# Reshaping a nanobody against a bacterial SbsA Ig-like domain-containing protein

The starting design was a 123-residue nanobody, modelled with its three CDR loops and one face of its framework against a bacterial SbsA Ig-like domain-containing protein.

Target sequence: MPQREVGRAVRASSCAADDPVRVLYLDPMDGATGVFRDALVVASLSHALDAASVTAEAFAVEDEEGTVPGRTVLSPDGRCVVWRAERLLAPGTAHRVTVAGLRDVRGRTVAPHRSRFVPCDLTYRDVFD

Starting nanobody: QVQLVESGGGLVQAGGSLRLSCAASGATFSLKGMTWFRQAPGKEREFVAAVNYAKGKLTYLPSVKGRFTISRDNAKNTVYLQMSSLKPEDTAVYYCGGLAIEPTGFPYPRMYWGQGTQVTVSS

Modelled complex:
């Protein structure tokens, strides 16, 4: 196996093209509470995504009543997905985020990622407007 | 890109007072407001107080209104929570949070949190 030597390690400094495609983090973080009811759910990706793969099935948020209606927006560099609910998030109940089935621009599937958070009773507007 | 550090927690008897501080550093120009949340053992983190930087609006959890005051030092990147008439139910770890919106790149609101400071109110 061509192992990383000093010079080769330098040439592969950022998420190398052959590295697995994955979610680097989610905001809100797993286990977060006190999340505002109008918070966005944001995923940072290791590689640029194929925009066609950013579907409602690939980035879903669920609460006790089922799938929360929402829309996704992909950043211009393809590395950040923002999910916005079409209604205020239900306070005091667990929300589960599932990211699965996203693909990068090379067609590789992103490793699945799951997290949960609990909204509080307030919106950003209530507190900061 | 914003760092928050809380201080001022401790042990106090019921009816006493404490003042918590939250010092912000880093990209503080991006902050639009500051908030205090608290988390008691076995409970979810709950909102306590907030200040809107642009409008100066103050918001409080009803059970602390009249007892707690959030304030901002105009010359510093520091927010305070003055707590008076403390009760055992105020016992919690208190967290400072900052709402930031970066002026460049992909704009979305982001919360930064400190590591928390313990407040214990004995009866």
């Amino acid at each position: 196996m061509p192992q990383r030597e000093v010079g080769r390690a330098v040439r592969a400094s950022s998420c190398a093209a052959d590295d697995p495609v994955r979610v680097l983090y989610l905001d809100p973080m797993d286990g977060a509470t006190g999340v505002f009811r109008d918070a966005l759910v944001v995923a940072s990706l290791s590689h640029a995504l194929d925009a066609a793969s950013v579907t409602a099935e690939a980035f879903a948020v669920e609460d006790e009543e089922g799938t929360v209606p929402g829309r996704t927006v992909l950043s211009p560099d393809g590395r950040c997905v923002v999910w916005r609910a079409e209604r205020l998030l239900a306070p005091g109940t667990a929300h589960r985020v599932t990211v699965a089935g996203l693909r990068d621009v090379r067609g590789r599937t992103v490793a699945p990622h799951r997290s949960r958070f609990v909204p509080c009773d307030l919106t950003y507007r209530d507190v900061f407007d | 890109q914003v760092q928050l550090v809380e201080s001022g927690g401790g042990l106090v008897q019921a009816g006493g007072s404490l003042r918590l501080s939250c010092a912000a550093s880093g990209a503080t120009f991006s902050l639009k407001g500051m908030t205090w949340f608290r988390q008691a053992p076995g409970k979810e983190r709950e909102f306590v107080a907030a200040v809107n930087y642009a409008k100066g609006k103050l918001t409080y959890l009803p059970s602390v209104k009249g007892r707690f005051t959030i304030s901002r030092d105009n010359a510093k990147n520091t927010v305070y929570l003055q707590m008076s008439s403390l009760k055992p139910e105020d016992t919690a770890v208190y967290y400072c949070g900052g709402l930031a919106i970066e002026p460049t790149g992909f704009p979305y609101p982001r919360m930064y949190w400190g590591q928390g400071t313990q407040v214990t109110v004995s009866s």

Residues are numbered sequentially along each chain, not by an antibody scheme. Every structure and effect described here was computed rather than measured.

In the binder's CDR3, Phe106 lay against target Val73, Ser75, Pro76 and Val82, while Tyr108 covered target Leu40 and Val42. Binder Thr35, Ala50, Asn52 and Leu99 gathered around the target's C-terminal helix, which carries Tyr124, Val127 and Phe128. From the framework, Phe37 met target Phe36, Phe47 met target Leu122 and Val127, and Glu44 and Arg45 rested on target Thr33.

Each mutant was made from, and compared with, the best design so far, called the template.

## Y108W

Y108W probably made little difference to predicted binding. In CDR3, the larger indole kept the tyrosine's contact with target Leu40, gave up Val42 and reached Val73, Val82 and Arg84. Binder Phe106 meanwhile lost target Val73, so the gains and losses may have cancelled. The starting design remained the template.

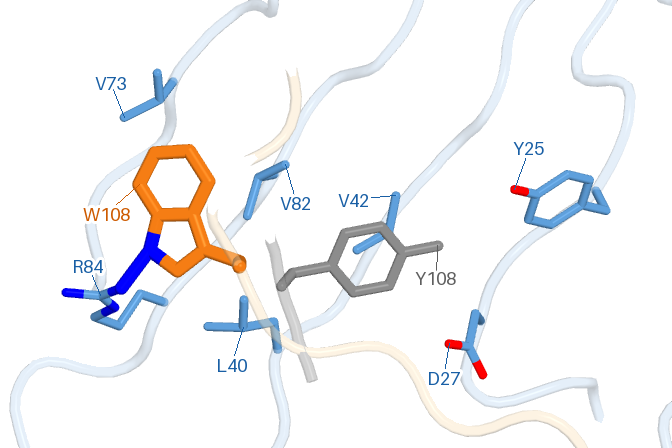
Y108W, with the old side chain in gray, the new one in orange and target residues, including Leu40, Val42, Val73 and Val82, in blue. Throughout, dashed lines are the polar contacts of just the one model drawn; the text counts only contacts that most of the models share.

## N52S

Given N52S, the model expected improved binding. Like asparagine, serine at this CDR2 position lay against target Phe128 and hydrogen-bonded to its backbone. Elsewhere, binder Phe37 gained target Cys120 and binder Met111 lost target Tyr124. A shorter side chain may have supplied the same bond with less crowding. This mutant became the template.

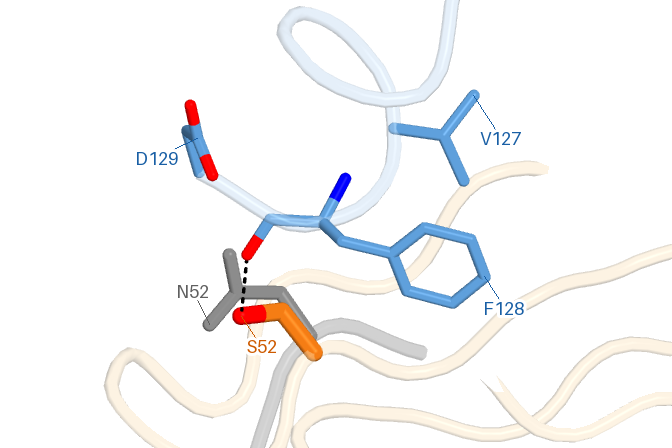
N52S beside target Val127, Phe128 and Asp129.

## K57V and R110S

When K57V and R110S were introduced, the predicted verdict for binding was severe impairment. Lys57 in CDR2 had hydrogen-bonded to the backbone of target Asp126, and Arg110 in CDR3 had formed a salt bridge with target Asp27. Neither shorter replacement kept a steady contact, and the binder shifted. Either lost interaction could have mattered, and both replacements were discarded.

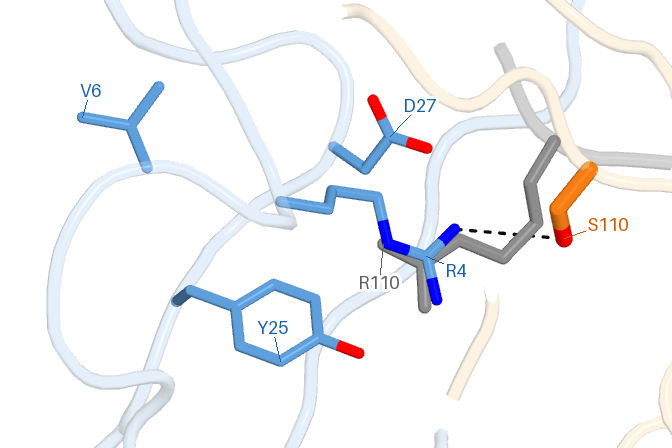
R110S with target Arg4, Val6, Tyr25 and Asp27.

## Y108W and M111E

Modelled binding strength for the Y108W and M111E mutant seemed far lower than for the template. In CDR3, Trp108 kept the tyrosine's contact with target Val82 but lost Val42, while Glu111 only grazed target Phe36, against which methionine had packed. Since Y108W had been roughly neutral in an earlier background, suspicion fell on placing a charge beside an aromatic ring, although M111E was not tested alone. The template was unchanged.

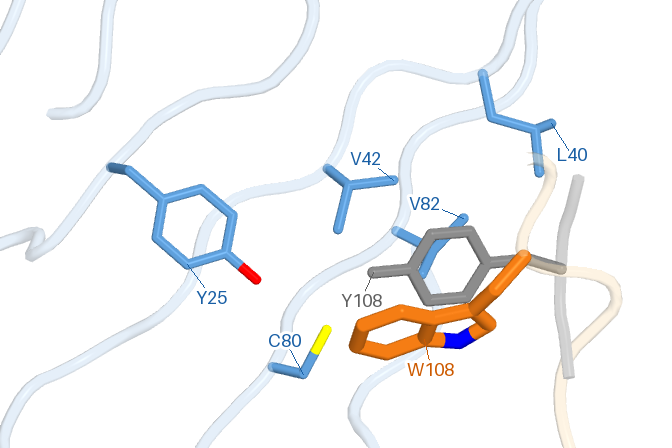
Y108W among target Tyr25, Leu40, Val42, Cys80 and Val82.

## K32M

K32M probably impaired binding, according to the prediction. Lys32 in CDR1 had only brushed target Phe128, and methionine made no lasting contact. However, binder Ser52 and Lys55 lost their hydrogen bonds to the backbone of target Phe128 and Asp129, respectively. The effect therefore appeared indirect, and new packing on target Val127 and Tyr124 did not make up for it. Lys32 was retained.

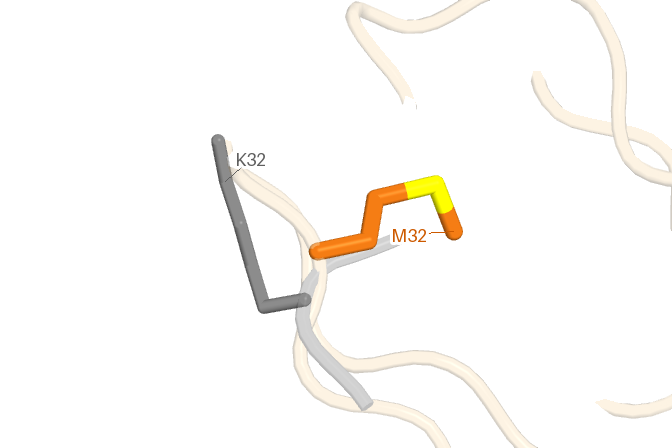
K32M, with no target residue near enough to be drawn.

## K55S and P109E

With K55S and P109E, binding was expected to improve. In CDR2, Ser55 gave up the lysine's hydrogen bond to the backbone of target Asp129. In CDR3, Glu109 only skimmed target Leu40 and Tyr124, where proline had packed. Binder Met111 regained target Tyr124, while binder Phe37 lost target Cys120. These contacts did not readily explain the gain. Both replacements joined N52S in the template.

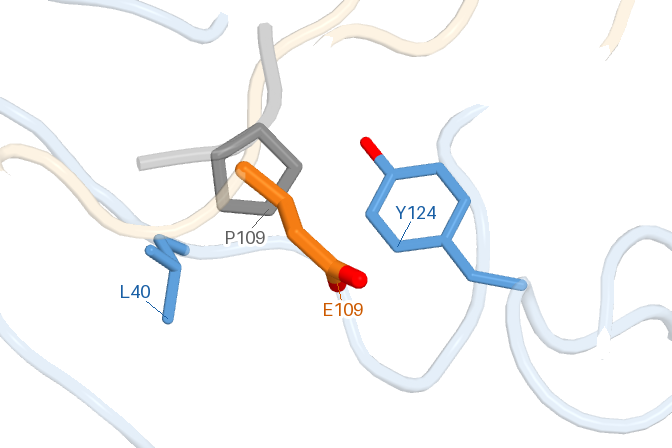
P109E beside target Leu40 and Tyr124.

## G33V and S52H

Once G33V and S52H were introduced, the computed verdict was a large loss of binding. In the template, Gly33 in CDR1 just reached target Phe128, and Ser52 in CDR2 bonded to that residue's backbone. The mutant could not be placed reliably on the target, so its contacts were unknown. Enlarging both side chains may have left too little room for the target's ring. Neither replacement was kept.

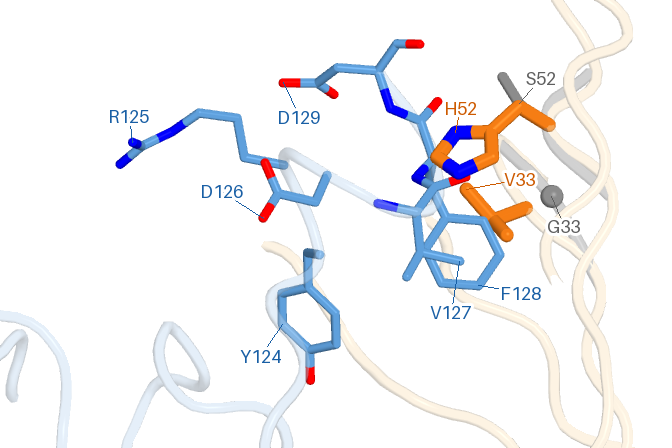
S52H and G33V laid onto the template's pose, beside target Tyr124 through Asp129.

## L99Q and R110Y

Predicted binding for the L99Q and R110Y mutant appeared much weaker than for the template. In CDR3, Gln99 still lay against target Tyr124 and Phe128, but offered these rings a polar amide in place of leucine's hydrocarbon. Tyr110 lacked even the light contact that arginine had made with target Tyr25 and Asp27, and the binder moved. Poorer chemical matching at either site could have been responsible. The template stood.

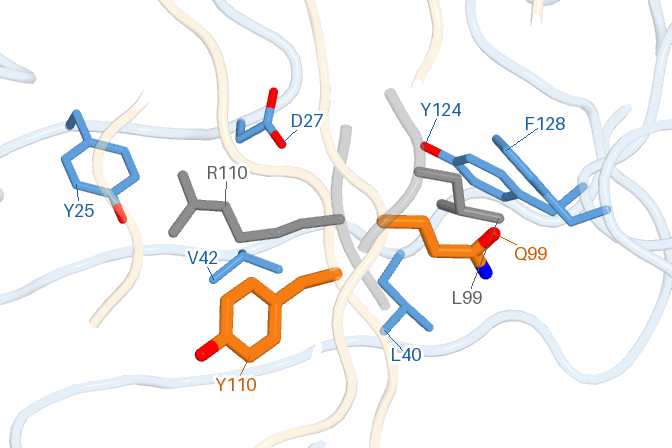
R110Y and L99Q with target residues including Tyr25, Asp27, Tyr124 and Phe128.

## F106N and M111E

F106N with M111E probably weakened binding greatly, as modelled. In CDR3, Phe106 had covered target Val73, Leu74, Ser75 and Val82, whereas asparagine retained only Val73. Binder Glu111 added a hydrogen bond to methionine's packing on target Tyr124, but brought its negative charge close to target Asp27. The binder also changed position. Lost hydrophobic contact and charge repulsion were both plausible causes, and the pair was dropped.

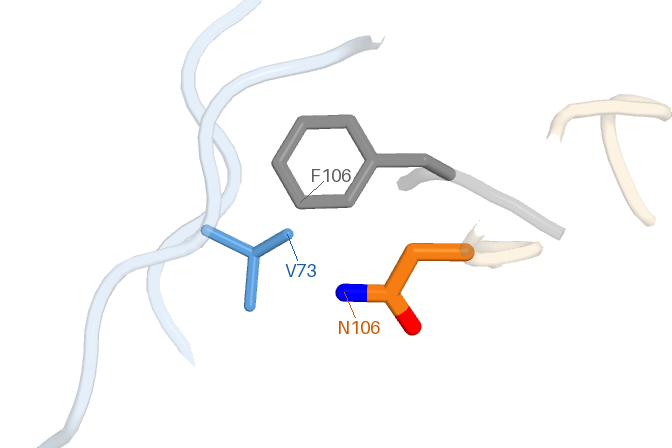
F106N near target Val73, with the old binder laid onto the new pose.

## A50V and S55G

Given A50V and S55G, the model expected sharply diminished binding. In CDR2, Val50 kept alanine's contact with target Phe128 and added Val127, while Gly55 lost serine's faint contact with target Asp129. Binder Phe106 also lost target Leu74. Such small changes did not account for so large an effect, though valine might have crowded the helix or glycine loosened the loop. Neither entered the template.

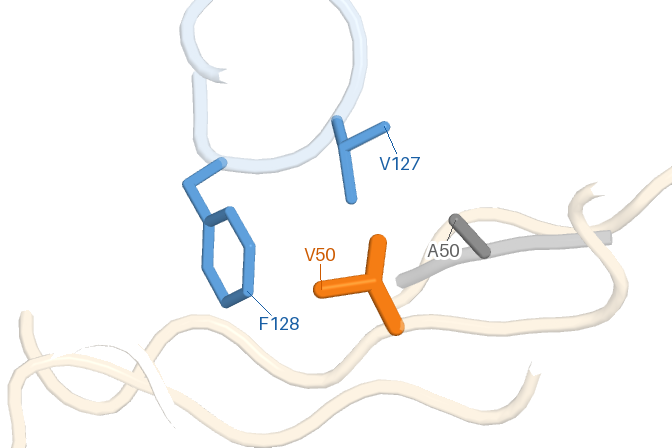
A50V against target Val127 and Phe128.

## T59L and F106N

On introducing T59L and F106N, the prediction was for greatly impaired binding. Leu59 in CDR2 settled against target Val127, which threonine had scarcely reached. In CDR3, however, Asn106 exchanged the broad packing of phenylalanine for glancing contacts with target Cys80 and Val82. Both mutants containing F106N had now fared badly, suggesting that this patch preferred a nonpolar partner. The template was retained.

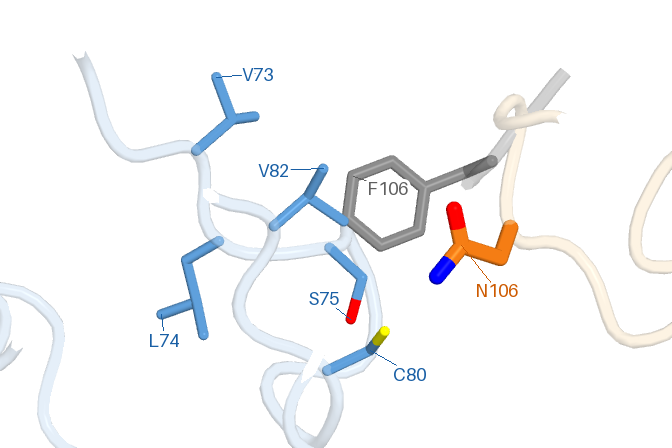
F106N with target Val73, Leu74, Ser75, Cys80 and Val82.

## A54R

Computed binding strength for the A54R mutant seemed lower than for the template. Ala54 in CDR2 had lightly touched target Phe128. Arginine found no stable partner, even with the acidic target Asp129 nearby, so its charge apparently brought no benefit. The contacts offered little further explanation, and alanine stayed.

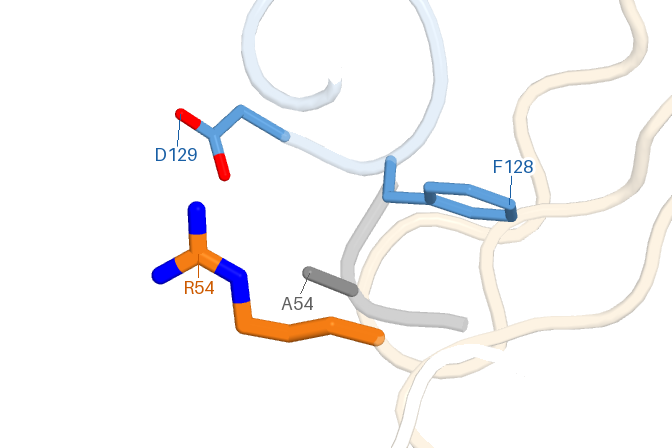
A54R near target Phe128 and Asp129.

## P103N and P107S

P103N with P107S probably improved binding, by the model's estimate. Neither CDR3 position made steady contact with the target before or after, so direct interactions did not explain the result. Proline restricts the backbone, and removing one or both may have let the loop present binder Phe106 and Tyr108 with less strain. Both replacements were carried into the template.

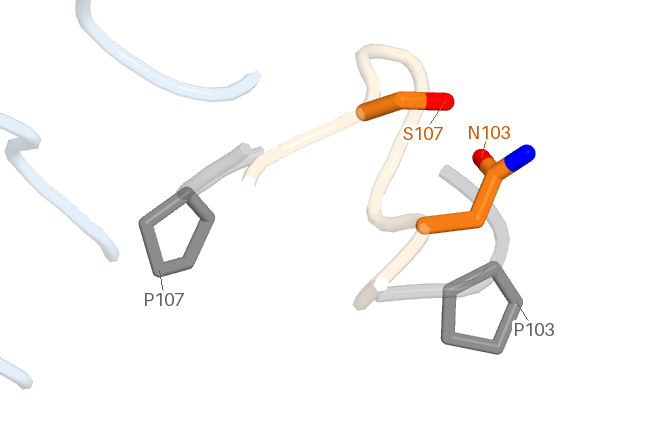
P107S and P103N, with the old binder laid onto the new pose and no target residue close enough to be drawn.

## F106I and Y108F

With F106I and Y108F in place, stronger binding was expected. In CDR3, Ile106 kept target Val73, Ser75 and Val82 but released Leu74 and Pro76. Binder Phe108 met the same target residues as tyrosine had: Leu40, Val42, Cys80 and Val82. In addition, binder Thr104 reached target Cys80, and binder Arg110 formed a salt bridge with target Asp27. Slightly smaller nonpolar side chains may have let the loop sit more snugly, although their separate contributions were unknown. The mutant became the template.

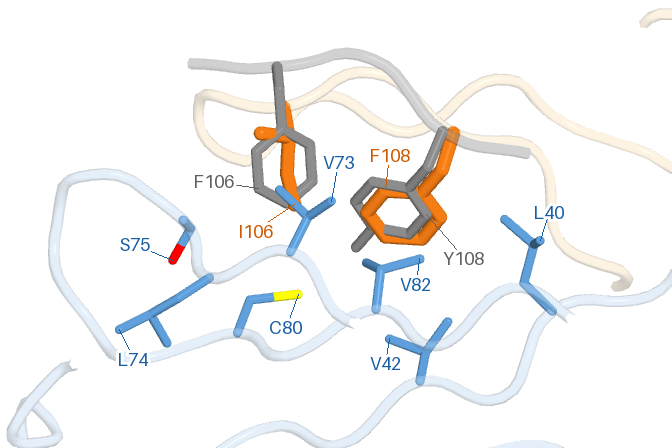
F106I and Y108F against target residues including Leu40, Val42, Val73, Cys80 and Val82.

## F108W

When F108W was introduced, the modelled verdict for binding was impairment. Tryptophan kept target Val42, Cys80 and Val82 but lost Leu40, and the salt bridge between binder Arg110 and target Asp27 disappeared. Tryptophan had earlier matched tyrosine, but here it replaced phenylalanine in an altered CDR3, where its bulk may have been harder to accommodate. Phe108 was kept.

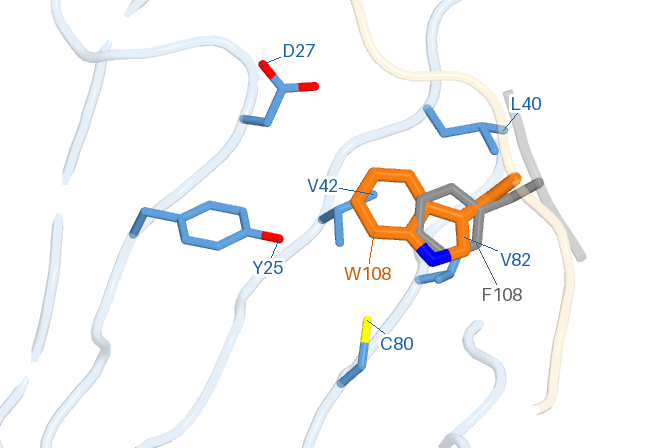
F108W with target Tyr25, Asp27, Leu40, Val42, Cys80 and Val82.

## The final design and what the target favored

The best design carried N52S, K55S, P103N, F106I, P107S, Y108F and P109E. It was predicted to bind far better than the starting design, with a confidently modelled interface.

Final nanobody: QVQLVESGGGLVQAGGSLRLSCAASGATFSLKGMTWFRQAPGKEREFVAAVSYASGKLTYLPSVKGRFTISRDNAKNTVYLQMSSLKPEDTAVYYCGGLAIENTGISFERMYWGQGTQVTVSS

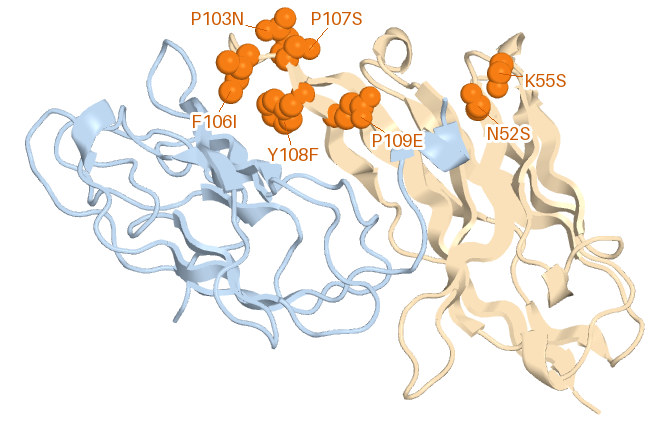
The final complex, with the target in pale blue, the binder in pale orange and side chains that differ from the start as orange spheres.

The predictions favored nonpolar side chains at binder positions 106 and 108, over the target patch formed by Leu40, Val42, Val73, Cys80 and Val82. Isoleucine with phenylalanine was the best pairing tried, in a CDR3 relieved of its prolines. Beside this patch, binder Arg110 supplied a positive partner for target Asp27 and a hydrogen bond to target Tyr25.

Around target Phe128, the favored binder residues were small: Gly33, Ala50, Ser52 and Ala54. Binder Ser52, Ser55 and Lys57 hydrogen-bonded to the target's C-terminal backbone, while hydrophobic Leu99 and Met111 between them covered target Phe36, Tyr124 and Phe128. The binder's Thr35, Phe37, Glu44, Arg45 and Phe47 also contributed contacts but were never varied.

The predictions argued directly against binder Met32, Arg54 and, in place of phenylalanine, Trp108. On the less certain evidence of paired replacements, they also disfavored added bulk around target Phe128, polar or acidic side chains at binder positions 99, 106 and 111, and removal of the binder's Lys57 and Arg110.